Design review of a minibinder against an Ignavibacteria cofactor biosynthesis protein

The surface this binder covers is a hydrophobic patch on neighbouring helices, bordered by polar side chains and glycine-rich loops. It belongs to a dinitrogenase iron-molybdenum cofactor biosynthesis domain-containing protein from Ignavibacteria. All structures and outcomes here are computed, not measured in a laboratory.

Target sequence: MTIALAVETDSFDSELSDVFGRCKYLLIYNSEDQSEKIIPNPFAAAFDGAGIQTSQLLIENNCDVLIVSKIGNQALIFLESVGIKVYKSNKDKAQSVIELFNKGKLEEMNFPNDLKRGRRKRYRNRGKF

Starting binder, 63 residues: SLEEYVRFFYERLAKYPMSPEFKAILAPFLGEEFYERYGGSLSDEEFEREAEEFFEDFLRDPE

The predicted pose of the binder on its target:
């Protein structure tokens, strides 16, 4: 399982960033071999679409999970559509956040139901979408 | 058609620093989202106006 965390520094002691698309770095953790790497986010200062552009990095690195403090609705909807699960965490050190995730203590974020685009997250149960 | 919507969005994504592989994933997503909202009922002029506005609103989301 490949897990991405949005972080502020290029250190494994980094805290989570406030907002996914504006994070300075992604910490990428592989739970099978406990390897870690940190990559810079070149889209952090993008004028618009920072979350969508940052999502490229998740796909390029075959991430299965993203852990963030905040994320925009459009990025969340898109990531769900490509099978990347998004979990919410309070800002804390990345290592503590990984421990909470491994203990099942983080809650998966859901696309807001009928309030945003008129779509339900669970339309698949009815054979739509 | 949905194929025309996907092509429209693919062309608009060209101004962003996105790989061809990423655009090939994102453009169909945008086309499907737009189609769910409007279907195929728009005139050519309505389509261009609404699709451009939809695209700009989509990218305006700051996170």
């Amino acid at each position: 399982m490949t897990i991405a965390l949005a972080v502020e520094t290029d250190s494994f002691d980094s805290e989570l960033s406030d907002v996914f698309g504006r994070c300075k770095y992604l910490l990428i953790y592989n739970s099978e071999d406990q390897s870690e790497k940190i990559i810079p986010n070149p889209f952090a200062a993008a004028f618009d679409g920072a979350g969508i552009q940052t999502s490229q990095l998740l796909i390029e690195n075959n991430c299965d999970v993203l852990i963030v403090s905040k994320i925009g609705n459009q990025a969340l909807i898109f990531l769900e559509s490509v099978g990347i699960k998004v979990y919410k965490s309070n800002k804390d050190k990345a290592q503590s956040v990984i421990e909470l995730f491994n203990k099942g203590k983080l809650e998966e974020m859901n696309f807001p139901n009928d309030l945003k685009r008129g779509r339900r997250k669970r339309y698949r149960n009815r054979g739509k979408f | 058609s949905l194929e025309e919507y996907v092509r429209f969005f693919y062309e608009r994504l060209a101004k962003y620093p996105m790989s061809p592989e990423f655009k090939a994933i994102l453009a169909p997503f945008l086309g499907e989202e737009f189609y769910e909202r409007y279907g195929g009922s728009l005139s050519d002029e309505e389509f261009e106006r609404e699709a451009e506005e939809f695209f700009e609103d989509f990218l305006r989301d700051p996170e």

Binder residues F22, I25, L26 and F29, on helix 2, gather around target F78. The preceding loop reaches target D48 and Q56, while helix 3 and the tail after it meet target G49, I52, Q74 and V19. Each candidate adds binder mutations to the baseline, the best design so far, and they carry forward only if it becomes the new baseline.

Following F to Q at position 58 and E to W at position 63, predicted binding is reduced. On helix 3, Q58 hydrogen bonds to target Q74 but gives up target I52. In a shifted pose, W63 leaves target V19 for the patch around I52 and F78, without a net benefit.

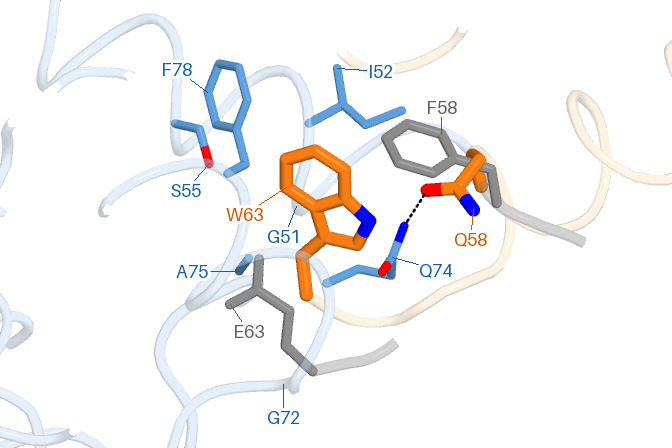
F to Q at position 58 and E to W at position 63 near target I52, Q74 and F78, with old side chains gray, new ones orange and target residues blue. Each close-up shows one of several predicted models, with close polar atoms joined by dashes; the discussion ignores those that don't recur across predictions.

Changing E to P at position 36 and R to E at position 37 makes predicted binding much weaker. Neither position holds a steady contact before or after, but the binder moves and its D61 loses target G72 and Q74. Proline may distort helix 2.

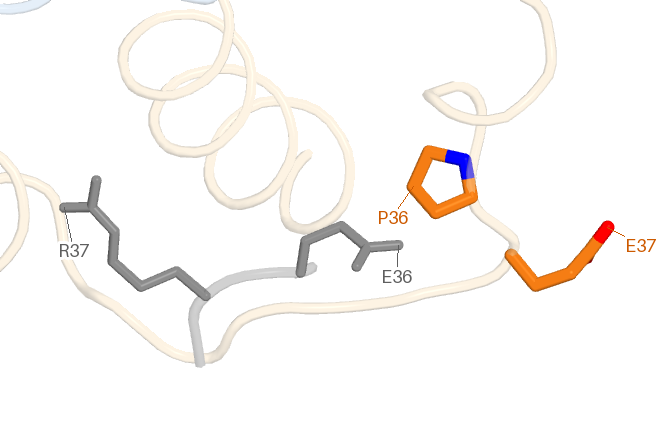
E to P at position 36 and R to E at position 37, with the old binder overlaid on the new pose.

Predicted affinity for the candidate with M to F at position 18 and E to D at position 32 goes down. Loop residue 18 trades target Q56 for I52 and Q53, while position 32 stays out of contact. Either that trade or aspartate's poorer fit to a helix could be responsible.

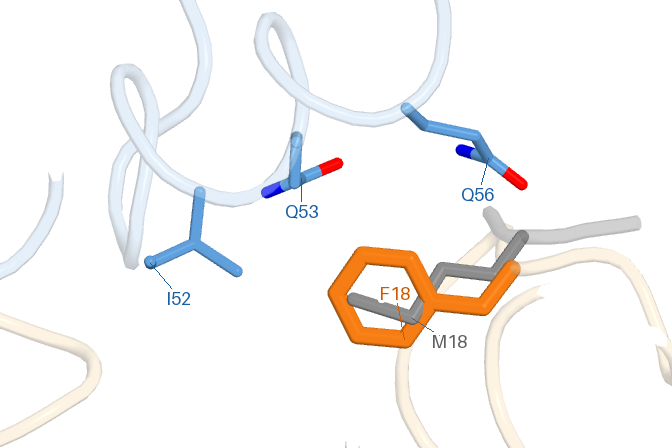
M to F at position 18, with target I52, Q53 and Q56.

Incorporating Y to H at position 16, D to H at position 61 and E to S at position 63 is expected to reduce affinity sharply. The binder can no longer be placed reliably. Its Y16 and D61 hydrogen bond to target D48 and the Q74 backbone in the baseline, so separate anchors may be disturbed together.

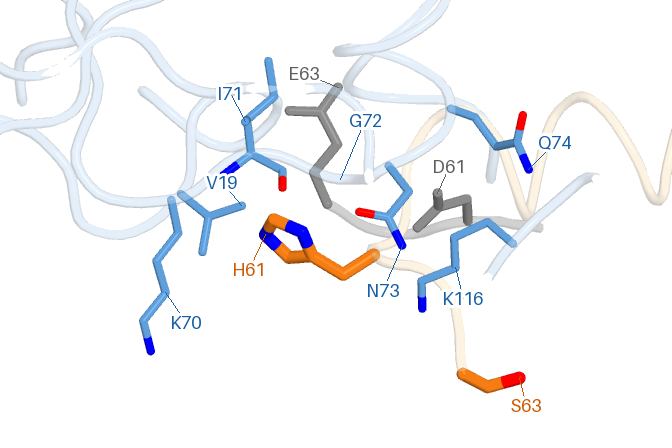
D to H at position 61 and E to S at position 63, overlaid on the earlier pose near target V19, G72 and Q74.

Carrying F to M at position 58 and E to K at position 63, the binder forms a modelled interaction far weaker than the baseline's. Its placement is uncertain. Removing the ring beside target I52 and Q74 could matter, as could reversing the charge beside target V19.

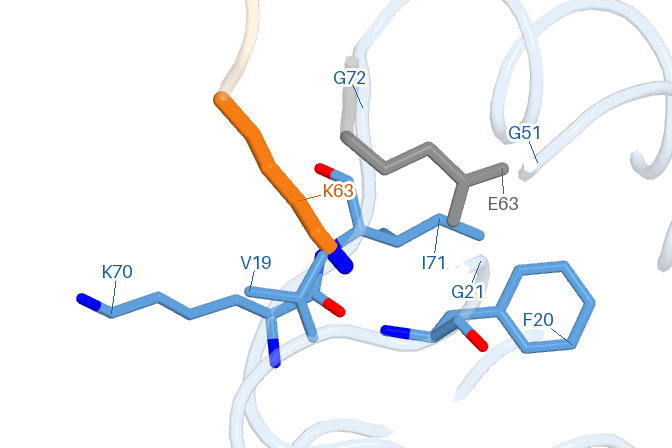
E to K at position 63, overlaid on the earlier pose near target V19, K70 and G72.

The model suggests that Y to W at position 16, D to T at position 61 and E to F at position 63 leave affinity much lower. The original loop residues meet target D48, Q74 and V19 respectively. Less polar replacements may suit this rim poorly, though no dependable pose emerges to show how.

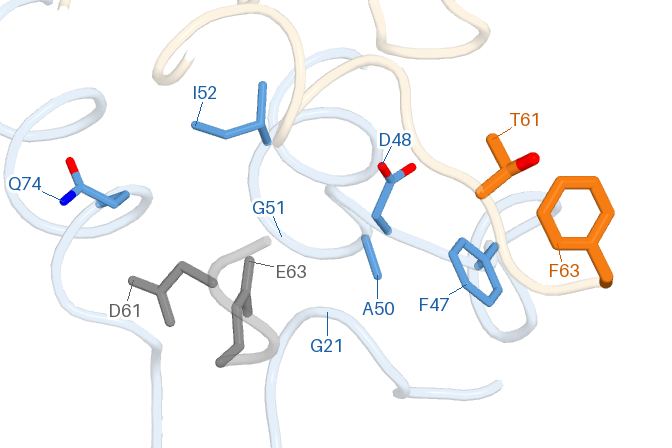
D to T at position 61 and E to F at position 63, overlaid on the earlier pose near target D48, I52 and Q74.

Following F to A at position 29, F to M at position 58 and D to E at position 61, computed binding is greatly reduced. A29 keeps target F78 but loses I77 and S81, while M58 retains the old partners. E61 leaves target G72 and Q74 for the backbone of A50 and G51. Thinner hydrophobic cover and a displaced acid are both plausible costs.

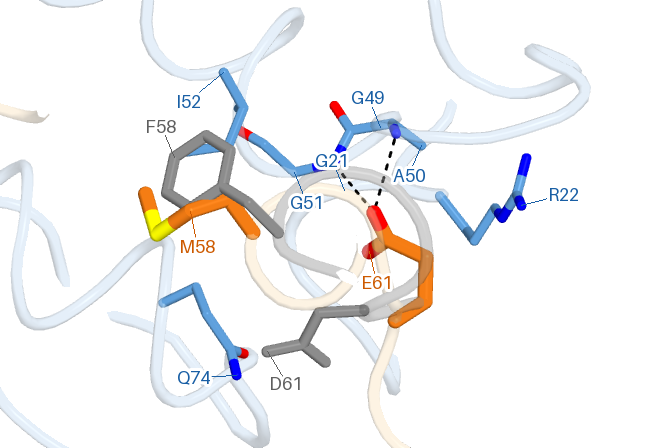
F to M at position 58 and D to E at position 61, with target A50, G51, I52 and Q74.

Changing S to T at position 19 and F to L at position 58 makes predicted binding weaker. T19 keeps the backbone hydrogen bond to target Q56, and L58 still meets target I52 and Q74. The harm may be indirect: the pose shifts, and binder D61 exchanges target G72 and Q74 for a salt bridge with R22.

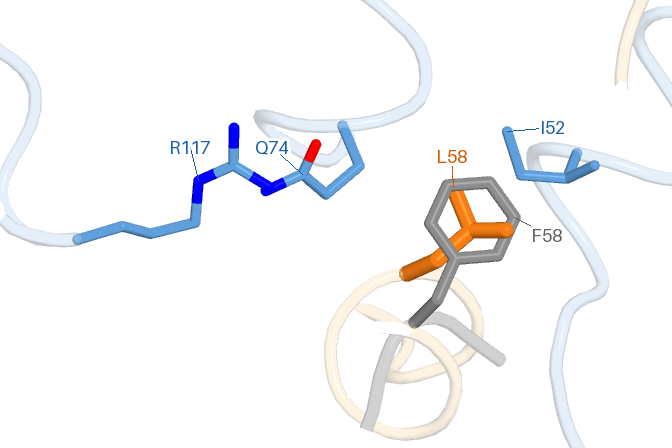
F to L at position 58, with target I52, Q74 and R117.

Predicted affinity with R to E at position 37 and E to T at position 63 stays about the same, so the baseline stands. Position 37 still lacks a steady partner. T63 keeps target V19 and adds hydrogen bonds to the target backbone at G21 and G72, while binder D61 loses its contact with G72.

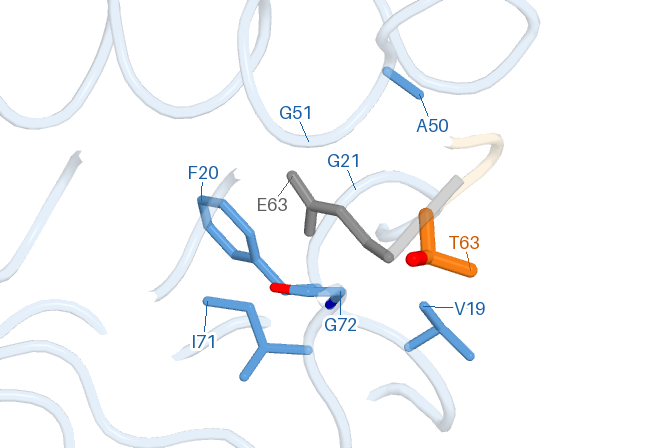
E to T at position 63, with target V19, G21 and G72.

Incorporating I to F at position 25 and E to R at position 33 is predicted to reduce affinity. On helix 2, the bulkier F25 keeps target F78 but swaps I59 for V82. Position 33 gives up a salt bridge with target R119 to hydrogen bond with Q74 and lie against I77. This candidate cannot separate the effects.

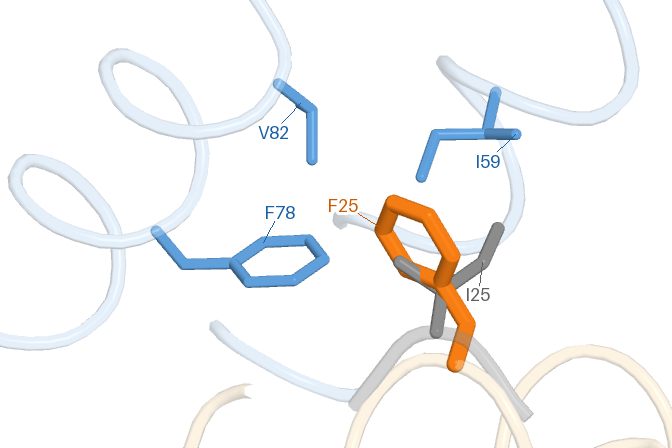
I to F at position 25, with target I59, F78 and V82.

With L to N at position 26 and D to E at position 61, the predicted interaction is far weaker than the baseline's. No reliable arrangement is found. Asparagine probably suits target I52 and F78 less well than leucine, and the longer acid may miss the target Q74 backbone.

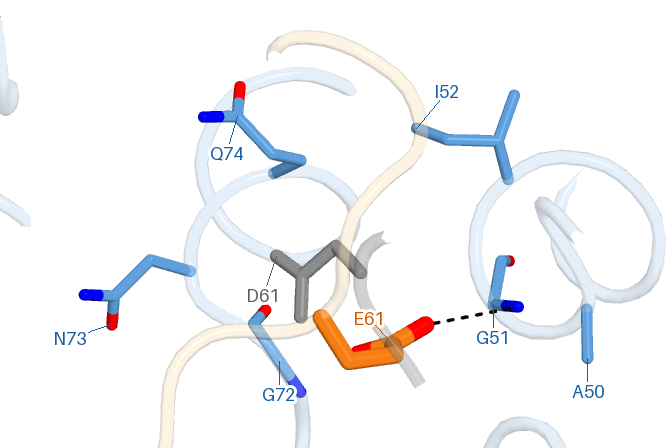
D to E at position 61, with target G72, N73 and Q74.

The model suggests that F to L at position 54 and P to Y at position 62 leave affinity far lower. Position 54 has no steady target contact either way, but may support the binder's fold. Whereas P62 only grazes target V19 and R22, Y62 lies against target I52 and F78 and hydrogen bonds to S55 in an altered pose. These added contacts do not explain the decline.

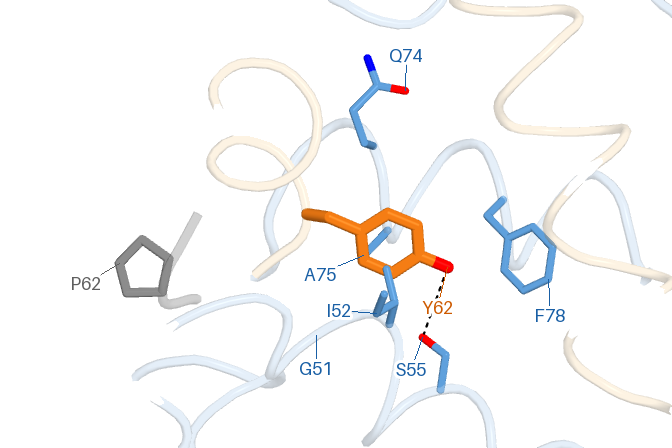
P to Y at position 62 near target I52, S55 and F78, with the old binder overlaid on the new pose.

Following F to Y at position 22 and E to R at position 33, predicted binding is enhanced, and this becomes the baseline. Y22 keeps its ring against target Q56, I59 and F78, adds S55, and hydrogen bonds to the I52 backbone. R33 again trades target R119 for Q74 and I77. Since R33 also appears in a losing candidate, the tyrosine hydroxyl is an attractive explanation, but it is not tested alone.

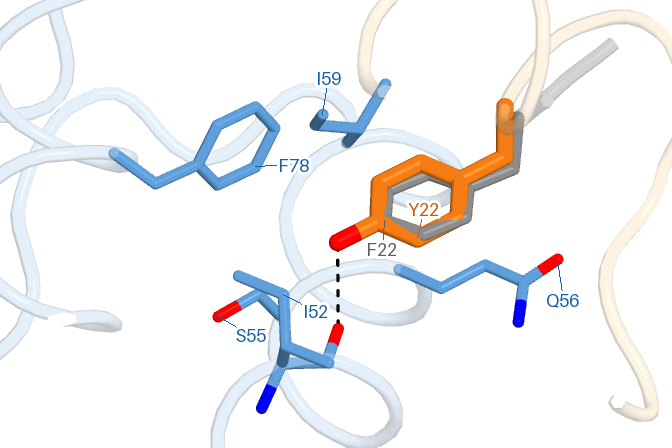
F to Y at position 22, with target I52, S55, Q56, I59 and F78.

Changing F to L at position 29, E to M at position 36 and F to Y at position 58 makes modelled binding much weaker. L29 loses target I77 and S81, as alanine does, and binder I25 loses target I59. M36 drops a marginal contact with target R124, while Y58 keeps the old partners. Reduced coverage by helix 2 may contribute.

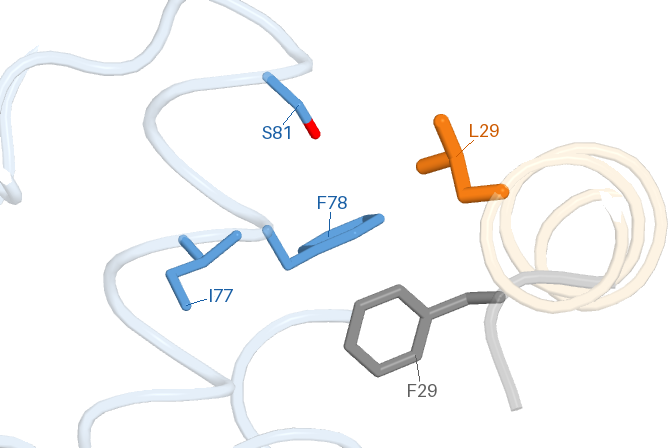
F to L at position 29, with target I77, F78 and S81.

Predicted affinity with Y to F at position 16, L to V at position 26 and R to G at position 33 falls steeply. The pose is unresolved. The mutations remove the hydroxyl facing target D48, shorten the side chain over target I52 and F78, and delete the one reaching target Q74; any could matter.

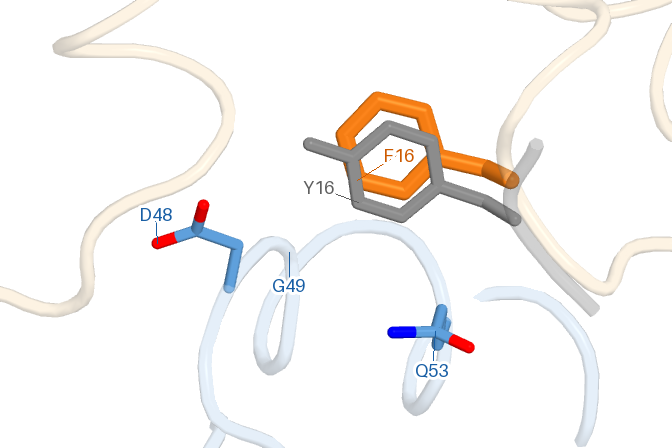
Y to F at position 16, with target D48, G49 and Q53.

Incorporating Y to F at position 38, L to M at position 59 and E to Q at position 63 is expected to boost affinity, and all three carry forward. Position 38 stays off the interface, and M59 preserves leucine's contacts with target D48 and G49. Q63 keeps target V19 and adds a backbone-to-backbone hydrogen bond with G72. A neutral side chain may help the tail settle, though its share is unknown.

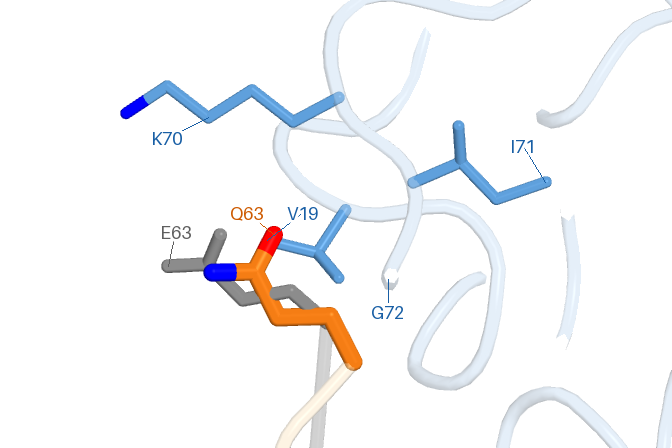
E to Q at position 63, with target V19 and G72.

Carrying Y to Q at position 16 and S to Y at position 41, the binder forms a much weaker predicted interaction than the baseline. It has no trustworthy placement. Loop residue S41 has no steady contact to lose, so suspicion falls on removing Y16 from target D48.

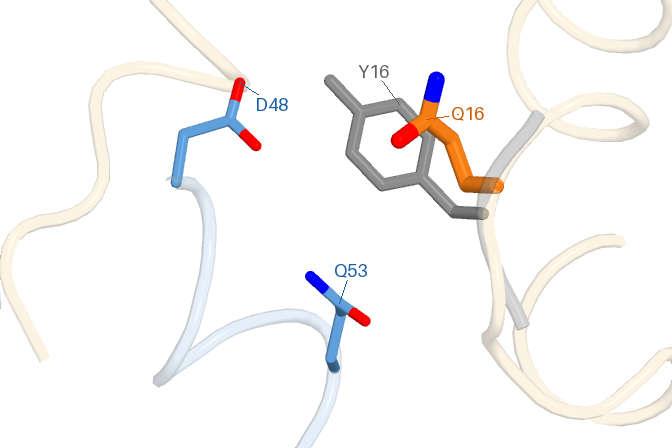
Y to Q at position 16, overlaid on the earlier pose near target D48 and Q53.

The model suggests that S to D at position 41 and P to N at position 62 leave affinity higher, giving a new baseline. Position 41 remains out of contact. Where proline has no steady partner, N62 hydrogen bonds to target R22 and the G49 backbone and rests against D48 as the pose adjusts. This polar fit plausibly helps, although D41 may also contribute.

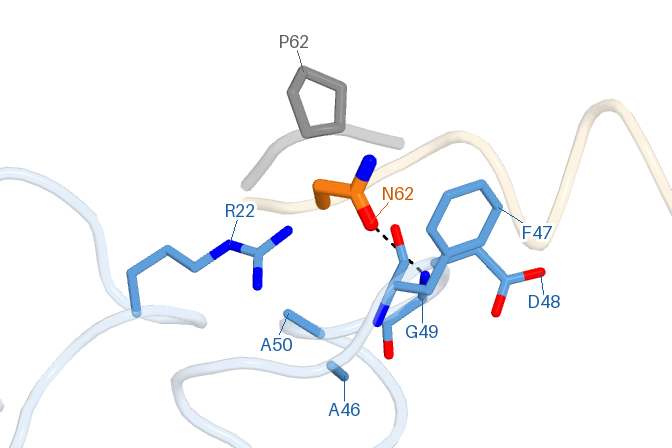
P to N at position 62, with target R22, D48 and G49.

Following R to W at position 37 and D to S at position 61, predicted binding is reduced. R37 by now lies against target G118 and R119, whereas W37 only brushes G118. S61 gains a backbone bond to target G49 but loses aspartate's hydrogen bonds to the target backbone at N73, Q74 and A75. Binder N62 also loses a bond to target R22, suggesting a loosened tail.

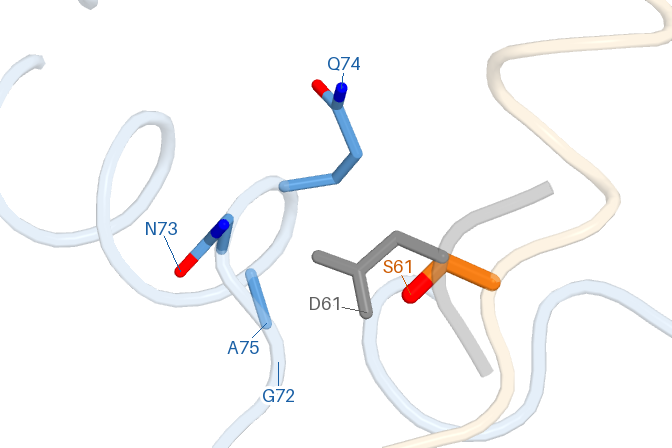
D to S at position 61, with target G72, N73, Q74 and A75.

The best design overall carries Y22, R33, F38, D41, M59, N62 and Q63. It is predicted to bind far better than the start, with a confidently modelled interface.

Final binder: SLEEYVRFFYERLAKYPMSPEYKAILAPFLGERFYERFGGDLSDEEFEREAEEFFEDFMRDNQ

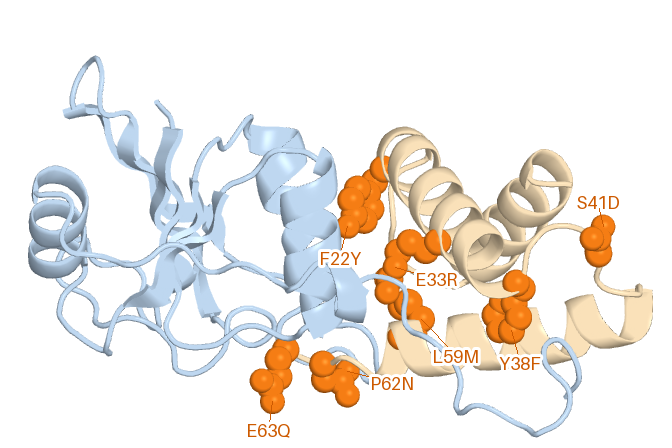
The final complex, with the target pale blue, the binder pale orange and side chains that differ from the start as orange spheres.

The predictions favor a hydrophobic binder face over target I52, I59, I77 and F78: aliphatic I25 and L26, phenylalanine at positions 29 and 58, and Y22, whose ring comes with a hydrogen bond donor. Around it they favor binder Y16 against target D48, binder P17 and S19 presenting backbone to target Q56, and the long R33 reaching target Q74.

At the binder's far end, the preferred combination is hydrophobic M59, the short acid D61 facing the start of a target helix, and neutral amides at positions 62 and 63 beside the target loops. Because the mutations come in groups, individual preferences remain inferences. On that footing, the predictions argue against replacing binder Y16, F58 or D61, shrinking L26 or F29, putting proline into helix 2, and loading the tail with aromatic residues, even when they add contacts.